An arginine sits on one of this target's helices, not far from a phenylalanine and a few leucines. It is a versatile side chain, with a greasy stalk and a flat, positively charged tip that can donate several hydrogen bonds. The protein it belongs to is a VapC family toxin from Pseudomonadota, part of a type II toxin-antitoxin system.

The target sequence: MMLRLNAVDVASVKDRPLLFDTNILLYLFGSANTNSNQSIIQTYSAMFGMCLKMGSRLCVDVLVLSEFINRFLRIQYDNHLTNARLDKKSLAFKQFRSSAEGMQAAHDIEAVVKDRILKQFQVVGKQFDTADIAAISFANTDFNDALLIQICQENSCVLVTHDADFNGANIDIVTANSRLR

The starting design, a 73-residue minibinder: MKASDFTTFELYMQYLLAEIMLAAGANELYGLKEAKKLFEKLAGKKADELTKEEVEKYAEEIDEEIDKREEAQ

Co-folded model of the target and the binder:
């Protein structure tokens, strides 16, 4: 039977590797321009503090890092459009990326990843084969979520996530989302 | 203010900030804004004005208070 733990009870799995999902990284290290509930941010921040104090093994995978970096840059792009009173037709994302503002955003996320995340988290993964991919339903499952489940299984990770789309996943989960059971 | 003046929830957020500052030495924090506010409340000054030794002192104070509360359970 798979565990579903409230984030405040994370000490119960102190000896298990914990894999943080993209949304958790956004709550902890992400942009202020998310319309995120401050209570949720505080809960995951306190949970992260507990993990650090008890010396938990913290993990991320390449899919999570890729998504986190891309979402950070898109948020900075949207903020730039708003602040400069531009729209997507007057400044495309690729043009933003080569602008001074885009170059600074890339530098900022590079520092967050290299100086914060990689200092505290181990990068984990899985070697996928044909059977692993063939087993995934593209219509009924977000493909990247399906891959993340397999990575958690491969590494015996508990997934830390706020996303109720992981309901019923065959992995152990730590969450502050009461709808995730 | 002292560590004993904060809730256990707040102490864990302050501990998070202290550990990040000690590990990296940098104060470019995204998403740790609330933890920074709480830590500055404890320290009585801006986080970027703290020396490594001061951060270690506050981290120890926070850690002792958390441990004291856990023993009382």
């Amino acid at each position: 039977m798979m565990l579903r733990l409230n984030a405040v009870d994370v000490a119960s799995v102190k000896d298990r590797p914990l894999l943080f999902d993209t949304n958790i990284l956004l709550y902890l290290f992400g942009s202020a321009n998310t319309n995120s509930n401050q209570s949720i941010i505080q809960t995951y921040s306190a949970m992260f503090g507990m993990c650090l104090k008890m010396g938990s093994r913290l993990c991320v995978d390449v899919l999570v890092l890729s998504e986190f970096i891309n979402r950070f840059l898109r948020i900075q792009y949207d903020n730039h459009l708003t602040n400069a009173r531009l729209d997507k037709k007057s400044l495309a994302f690729k043009q933003f990326r080569s602008s001074a503002e885009g170059m600074q955003a890339a530098h900022d996320i590079e520092a967050v990843v290299k100086d914060r995340i990689l200092k505290q988290f181990q990068v984990v993964g899985k070697q996928f084969d044909t059977a692993d991919i063939a087993a995934i339903s593209f219509a009924n499952t977000d493909f990247n979520d399906a891959l993340l489940i397999q990575i958690c299984q491969e590494n015996s990770c508990v997934l830390v996530t706020h996303d109720a789309d992981f309901n019923g996943a065959n992995i152990d989960i730590v969450t502050a989302n009461s709808r995730l059971r | 203010m002292k560590a004993s003046d904060f809730t256990t929830f707040e102490l864990y957020m302050q501990y998070l900030l202290a550990e990040i500052m000690l590990a990296a030495g940098a104060n470019e924090l995204y998403g740790l804004k609330e933890a920074k506010k709480l830590f500055e409340k404890l320290a009585g000054k801006k986080a970027d004005e703290l020396t490594k030794e001061e951060v270690e002192k506050y981290a120890e104070e926070i850690d002792e208070e958390i441990d004291k509360r856990e023993e009382a359970q």

Nothing here is measured: the structures are computed, and each mutation's effect is inferred from how a model rates the predicted interface. At the outset, the model cannot place the binder on the target with any confidence. Each step mutates the binder, starting from the best design so far, and is compared with that design.

The first step combines Y15I and E19I in the binder's first helix with I66V in its third. Predicted affinity falls. A ring and an acid give way to branched hydrocarbons, and an isoleucine loses one carbon. Neither version has a trustworthy pose, so the loss cannot be traced to any contact.

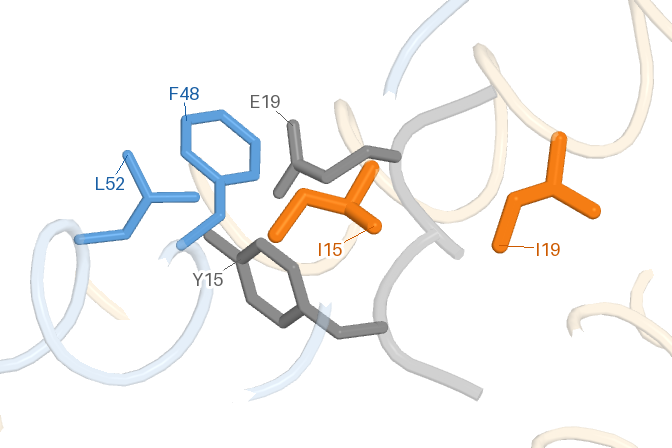
Y15I and E19I near target F48 and L52, with old side chains in gray, new ones in orange and target residues in blue. Only one of the repeated predictions is pictured each time, with dashes for its possible hydrogen bonds; the text counts only contacts that most of the models share.

Next comes A24L, in the loop after the first helix, and the design is predicted to bind worse. Leucine offers more hydrophobic surface than alanine but also needs more room. With the binder's placement still uncertain, we cannot tell what it meets.

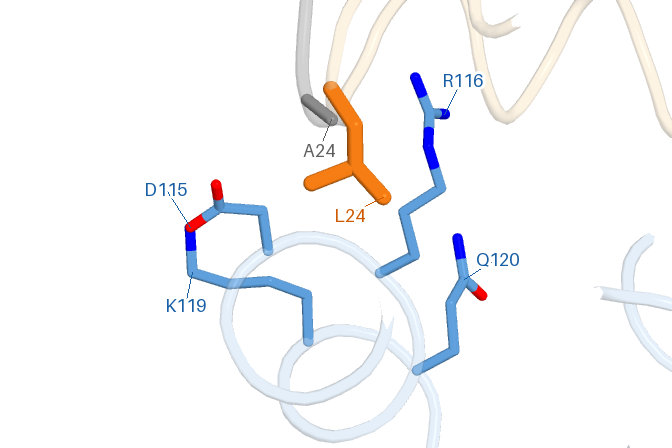
A24L with target D115, R116, K119 and Q120.

Y12M and Y15W, both in the first helix, arrive together with A24G in the loop. The modelled interaction gets weaker. One tyrosine becomes a flexible chain, the other becomes a larger ring system, and the loop loses a methyl group. No reliable pose emerges to separate their effects.

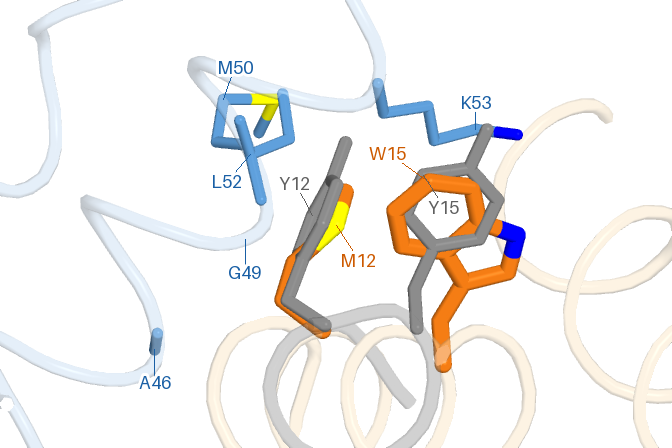
Y12M and Y15W with target A46, G49, M50, L52 and K53.

With I66Y, predicted affinity drops. This puts a large ring with a polar tip on the third helix in place of a compact hydrocarbon, but the complex remains too uncertain to show why that is unfavorable.

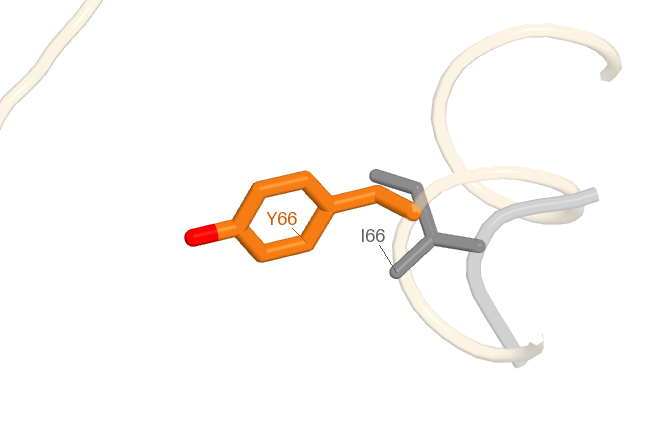
I66Y, with no target residue close enough to draw.

Y30K trades an aromatic ring in the binder's loop for a flexible, positive side chain, and the result is predicted to bind less well. Again there are no dependable contacts to read.

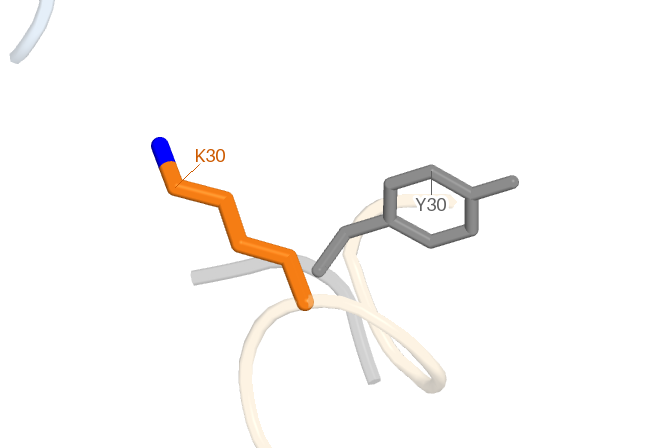
Y30K, with no target residue within drawing range.

Y12D weakens the modelled interaction. Aspartate is short, charged and a poor helix former, quite unlike the tyrosine it replaces. Any of those differences could matter, and the unsettled pose does not say which.

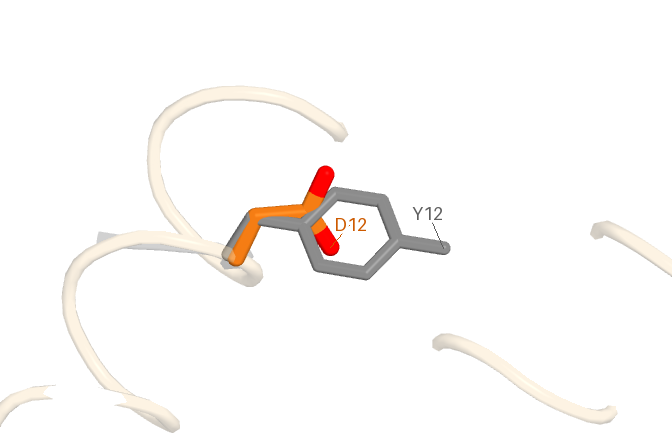
Y12D, shown without target residues because none is close enough.

The next step is D67P, and predicted affinity goes down. Proline removes a negative charge and cannot donate the backbone hydrogen bond that a helix normally uses. It may disturb the third helix, though without a credible pose that is only a guess.

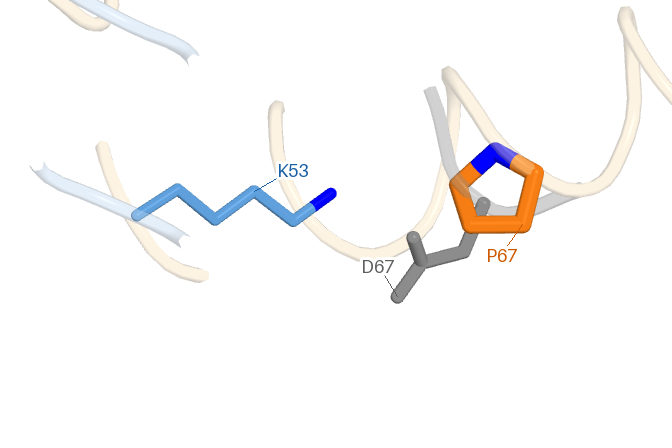
D67P with target K53.

F9L and Y12K in the first helix are then paired with A26K in the loop. This variant is predicted to bind worse. It gives up two aromatic rings and adds two positive charges, and the model still finds no convincing placement. Like all the mutations up to here, these are dropped.

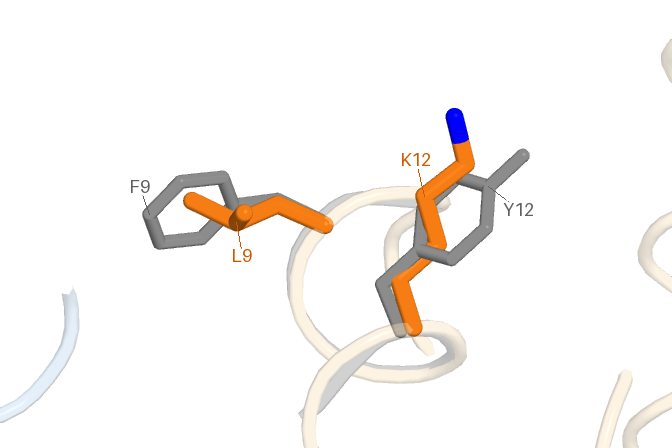
F9L and Y12K, with no target residue near enough to show.

Now G31N in the loop, E34K in the second helix and D63S in the third go in together. Predicted affinity rises sharply, and for the first time the binder settles into a confident pose. Its N31 forms hydrogen bonds to the backbone of target L26, Y27 and G30, while resting against Y27, G30 and I41. The binder's K34 lies against target Q42, and its S63 makes a hydrogen bond to target K53.

Asparagine suits this kind of spot, where a target helix ends and runs into a loop. Backbone groups there often lack partners, and a short amide can both donate and accept hydrogen bonds. Still, three things change at once, including the removal of two negative charges, so none can take the credit alone. All three are carried forward in the new best design so far.

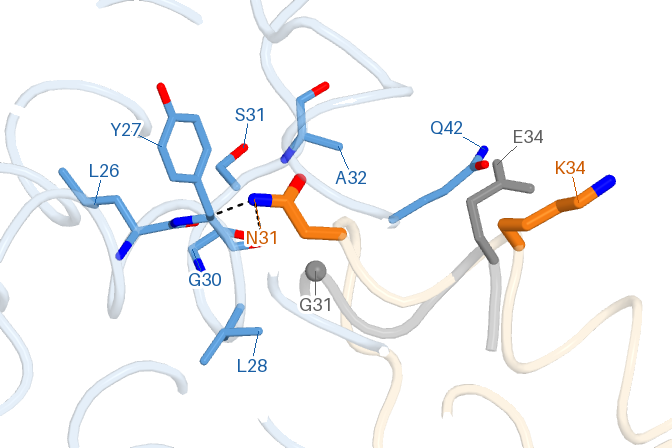
G31N and E34K with target L26, Y27, L28, G30, S31, A32 and Q42.

A24L is tried again on this new background, and the modelled interaction gets much weaker. The binder's A24 sits against target D115 and R116, and with leucine in its place the confident pose disappears. A likely reading is that a methyl group fits beside these two charged residues, while a bulky hydrophobic branch crowds them. Alanine stays.

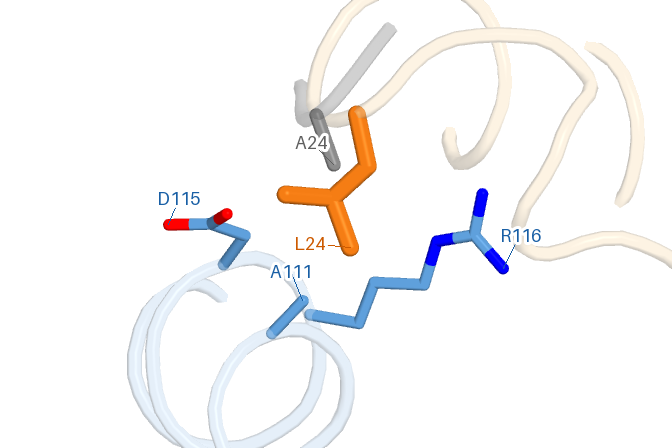
A24L with target A111, D115 and R116, the variant overlaid on the earlier design's pose.

The next step joins F9Y in the first helix to L29A and N31L in the loop. Predicted affinity falls steeply, and the model can no longer place the binder reliably. Before the change, binder F9 touches target T43 and A46, binder L29 leans on target R116, and N31 makes its bonds to the target's backbone. Leucine is about the size of asparagine, but its side chain cannot form hydrogen bonds, which makes N31L a natural suspect. The shortened side chain at 29 or the added hydroxyl at 9 could also contribute. The set is discarded.

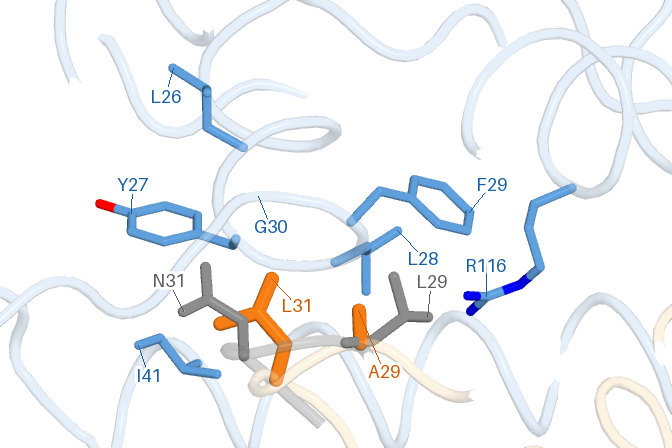
N31L and L29A with target L26, Y27, L28, F29, G30, I41 and R116.

Y30L leaves predicted affinity about where it was. The binder's tyrosine lies against target S31 and A32, whereas the leucine contacts target F29 and R116. Next door, binder L29 shifts from R116 to target D108, and in the first helix M13 loses touch with target S45. The loop seems able to exchange one set of contacts for another at little net cost. With no clear gain, the best design so far keeps Y30.

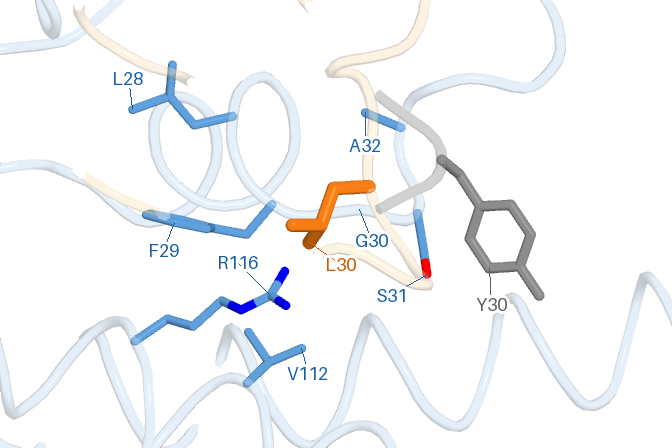
Y30L with target L28, F29, G30, S31, A32, V112 and R116.

S63A, in the third helix, is predicted to bind worse. Alanine still touches target K53, but it lacks the hydroxyl that lets serine form a hydrogen bond to the lysine. That lost bond is a plausible cause, although other contacts move too. Binder Y30 leaves target S31, picks up F29 and forms a hydrogen bond to R116, while binder L29 and M13 lose their contacts with R116 and S45, respectively. Serine is retained.

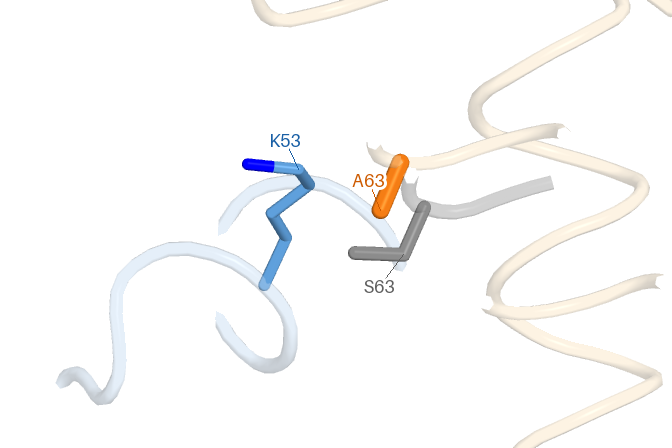
S63A with target K53.

With E28G in the binder's loop, the modelled interaction gets much stronger. The contacts do not explain it: glutamate and glycine both only graze target R116, and binder N31 even stops packing against target Y27 and I41. Glycine can adopt backbone angles that are difficult for other residues, so it may let the loop sit more comfortably. Evidently, an acid near an arginine is not automatically an asset. E28G joins the best design so far.

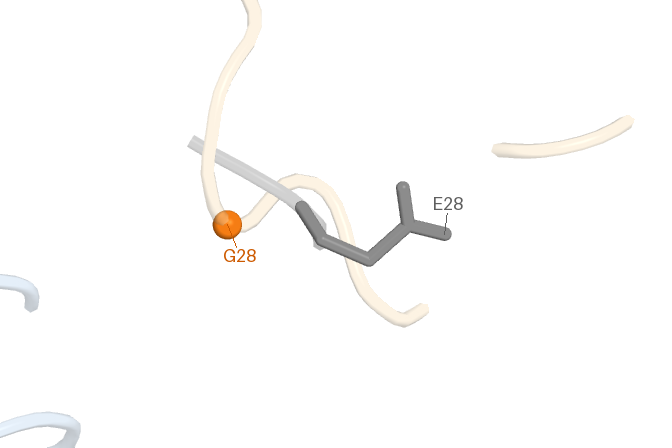
E28G, with no target residue close enough to appear.

I20Q, toward the end of the first helix, brings a large rise in predicted affinity. The isoleucine makes only glancing contact with target F48 and R116. The glutamine forms a hydrogen bond to target Q120, and its backbone makes another to R116. This position lies where the target's hydrophobic surface meets polar side chains, and a long amide appears to use that border better than a branched hydrocarbon does. Binder N31 loses its bond to the backbone of target G30 but keeps those to L26 and Y27. The mutation is carried forward.

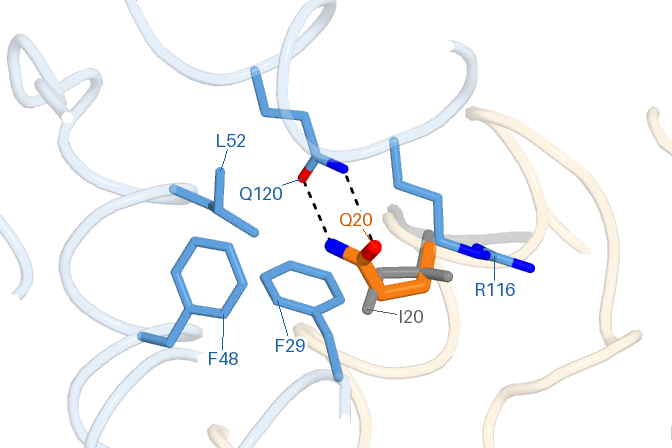
I20Q with target F29, F48, L52, R116 and Q120.

One turn back along the same helix, L16Y makes predicted affinity fall. Leucine nestles against target S45 and F48. Tyrosine keeps both contacts, reaches target L28 and forms a hydrogen bond to its backbone, while binder Y12 gains a contact with target G49. The added contacts do not account for a loss. Perhaps the larger ring fits awkwardly, or its hydroxyl costs more to bury than the new bond repays. L16 remains.

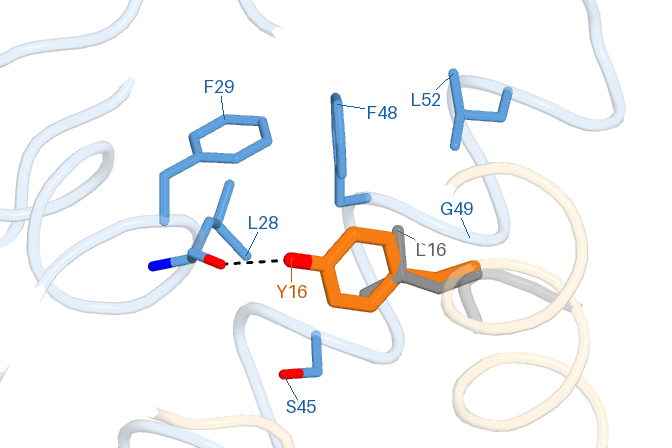
L16Y with target L28, F29, S45, F48, G49 and L52.

F9T, near the start of the first helix, leaves the modelled interaction essentially unchanged. Phenylalanine spreads across target Q42, T43 and A46, while threonine only brushes A46. Since so much contact can go with so little effect, the ring probably contributes little to predicted binding. The swap offers no clear advantage either, and F9 stays.

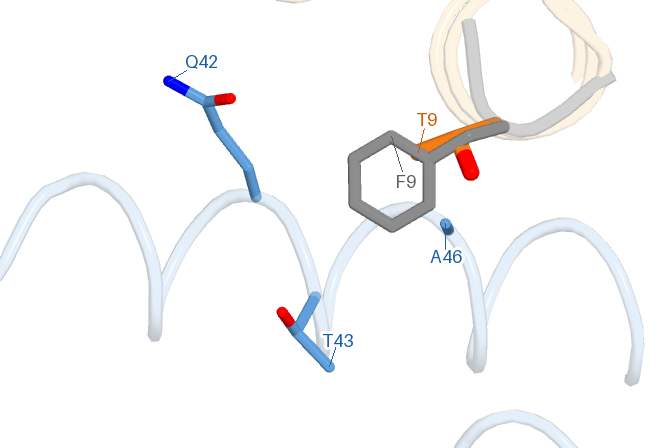
F9T with target Q42, T43 and A46.

N31Y, in the binder's loop, is predicted to bind far worse. Tyrosine lies against target L28, F29 and G30, but the hydrogen bonds to the backbone of L26 and Y27 are gone. Binder Y30 also loses contact with target S31. The bond between binder S63 and target K53, absent by now from the best design so far, returns without making up the difference. Because position 31 changes alone here, this is the clearest evidence that a small amide suits it better than a large ring does. The mutation is rejected.

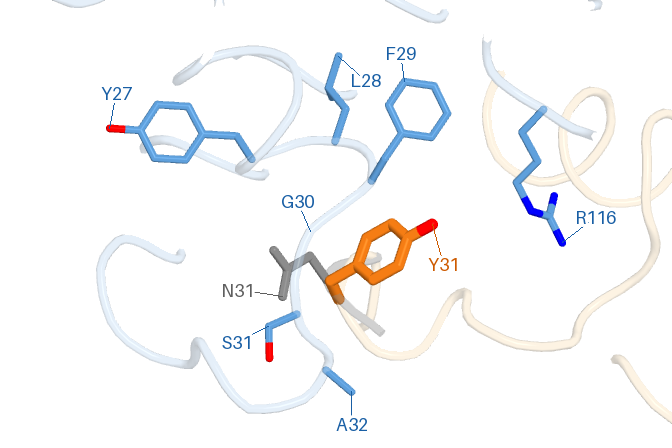
N31Y with target Y27, L28, F29, G30, S31, A32 and R116.

The best design overall carries I20Q, E28G, G31N, E34K and D63S. It has a confident modelled interface and is predicted to bind far better than the starting design.

Its sequence: MKASDFTTFELYMQYLLAEQMLAAGANGLYNLKKAKKLFEKLAGKKADELTKEEVEKYAEEISEEIDKREEAQ

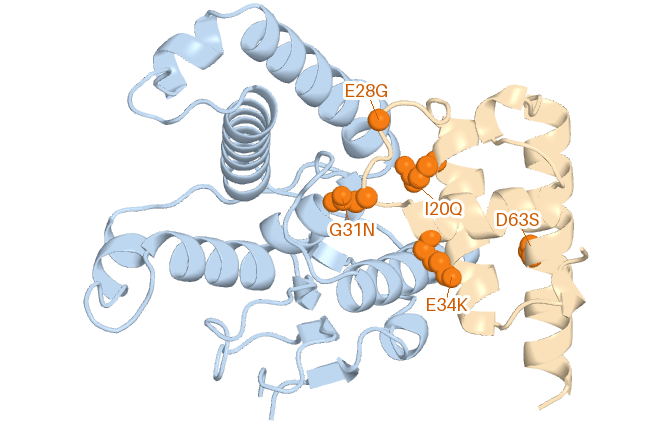
The whole final complex, with the target in pale blue, the binder in pale orange and the side chains that differ from the start as orange spheres.

For this target, the predictions favor a helix laid across a largely hydrophobic surface, with well-placed hydrogen bonds around it. Binder Y12, M13, Y15, L16 and E19 together cover target Q42, S45, A46, F48, M50, L52 and K53. Within that stretch, position 16 prefers leucine to tyrosine, while position 9, farther out, tolerates a much smaller side chain. The other positions there are changed only before a reliable pose exists, if at all, so their preferences are less certain.

Target R116 is the hub for the end of that helix and the loop after it. It makes hydrogen bonds to the binder's backbone at Q20, G25 and N27, and binder A24 and L29 rest against it. Here the model favors glutamine at 20 to reach target Q120, a small alanine at 24 and glycine at 28. Farther along, it favors asparagine at 31 to pair with the backbone of target L26 and Y27, while position 30 accepts either tyrosine or leucine.

On the third helix, binder I66 packs against target K53 and D67 forms a salt bridge with it. Serine does better than alanine at 63, although its own bond to K53 comes and goes. What the predictions discourage is extra bulk at 16 or 24 and trading the amide at 31 for a larger, more hydrophobic side chain, even when the replacement touches more of the target.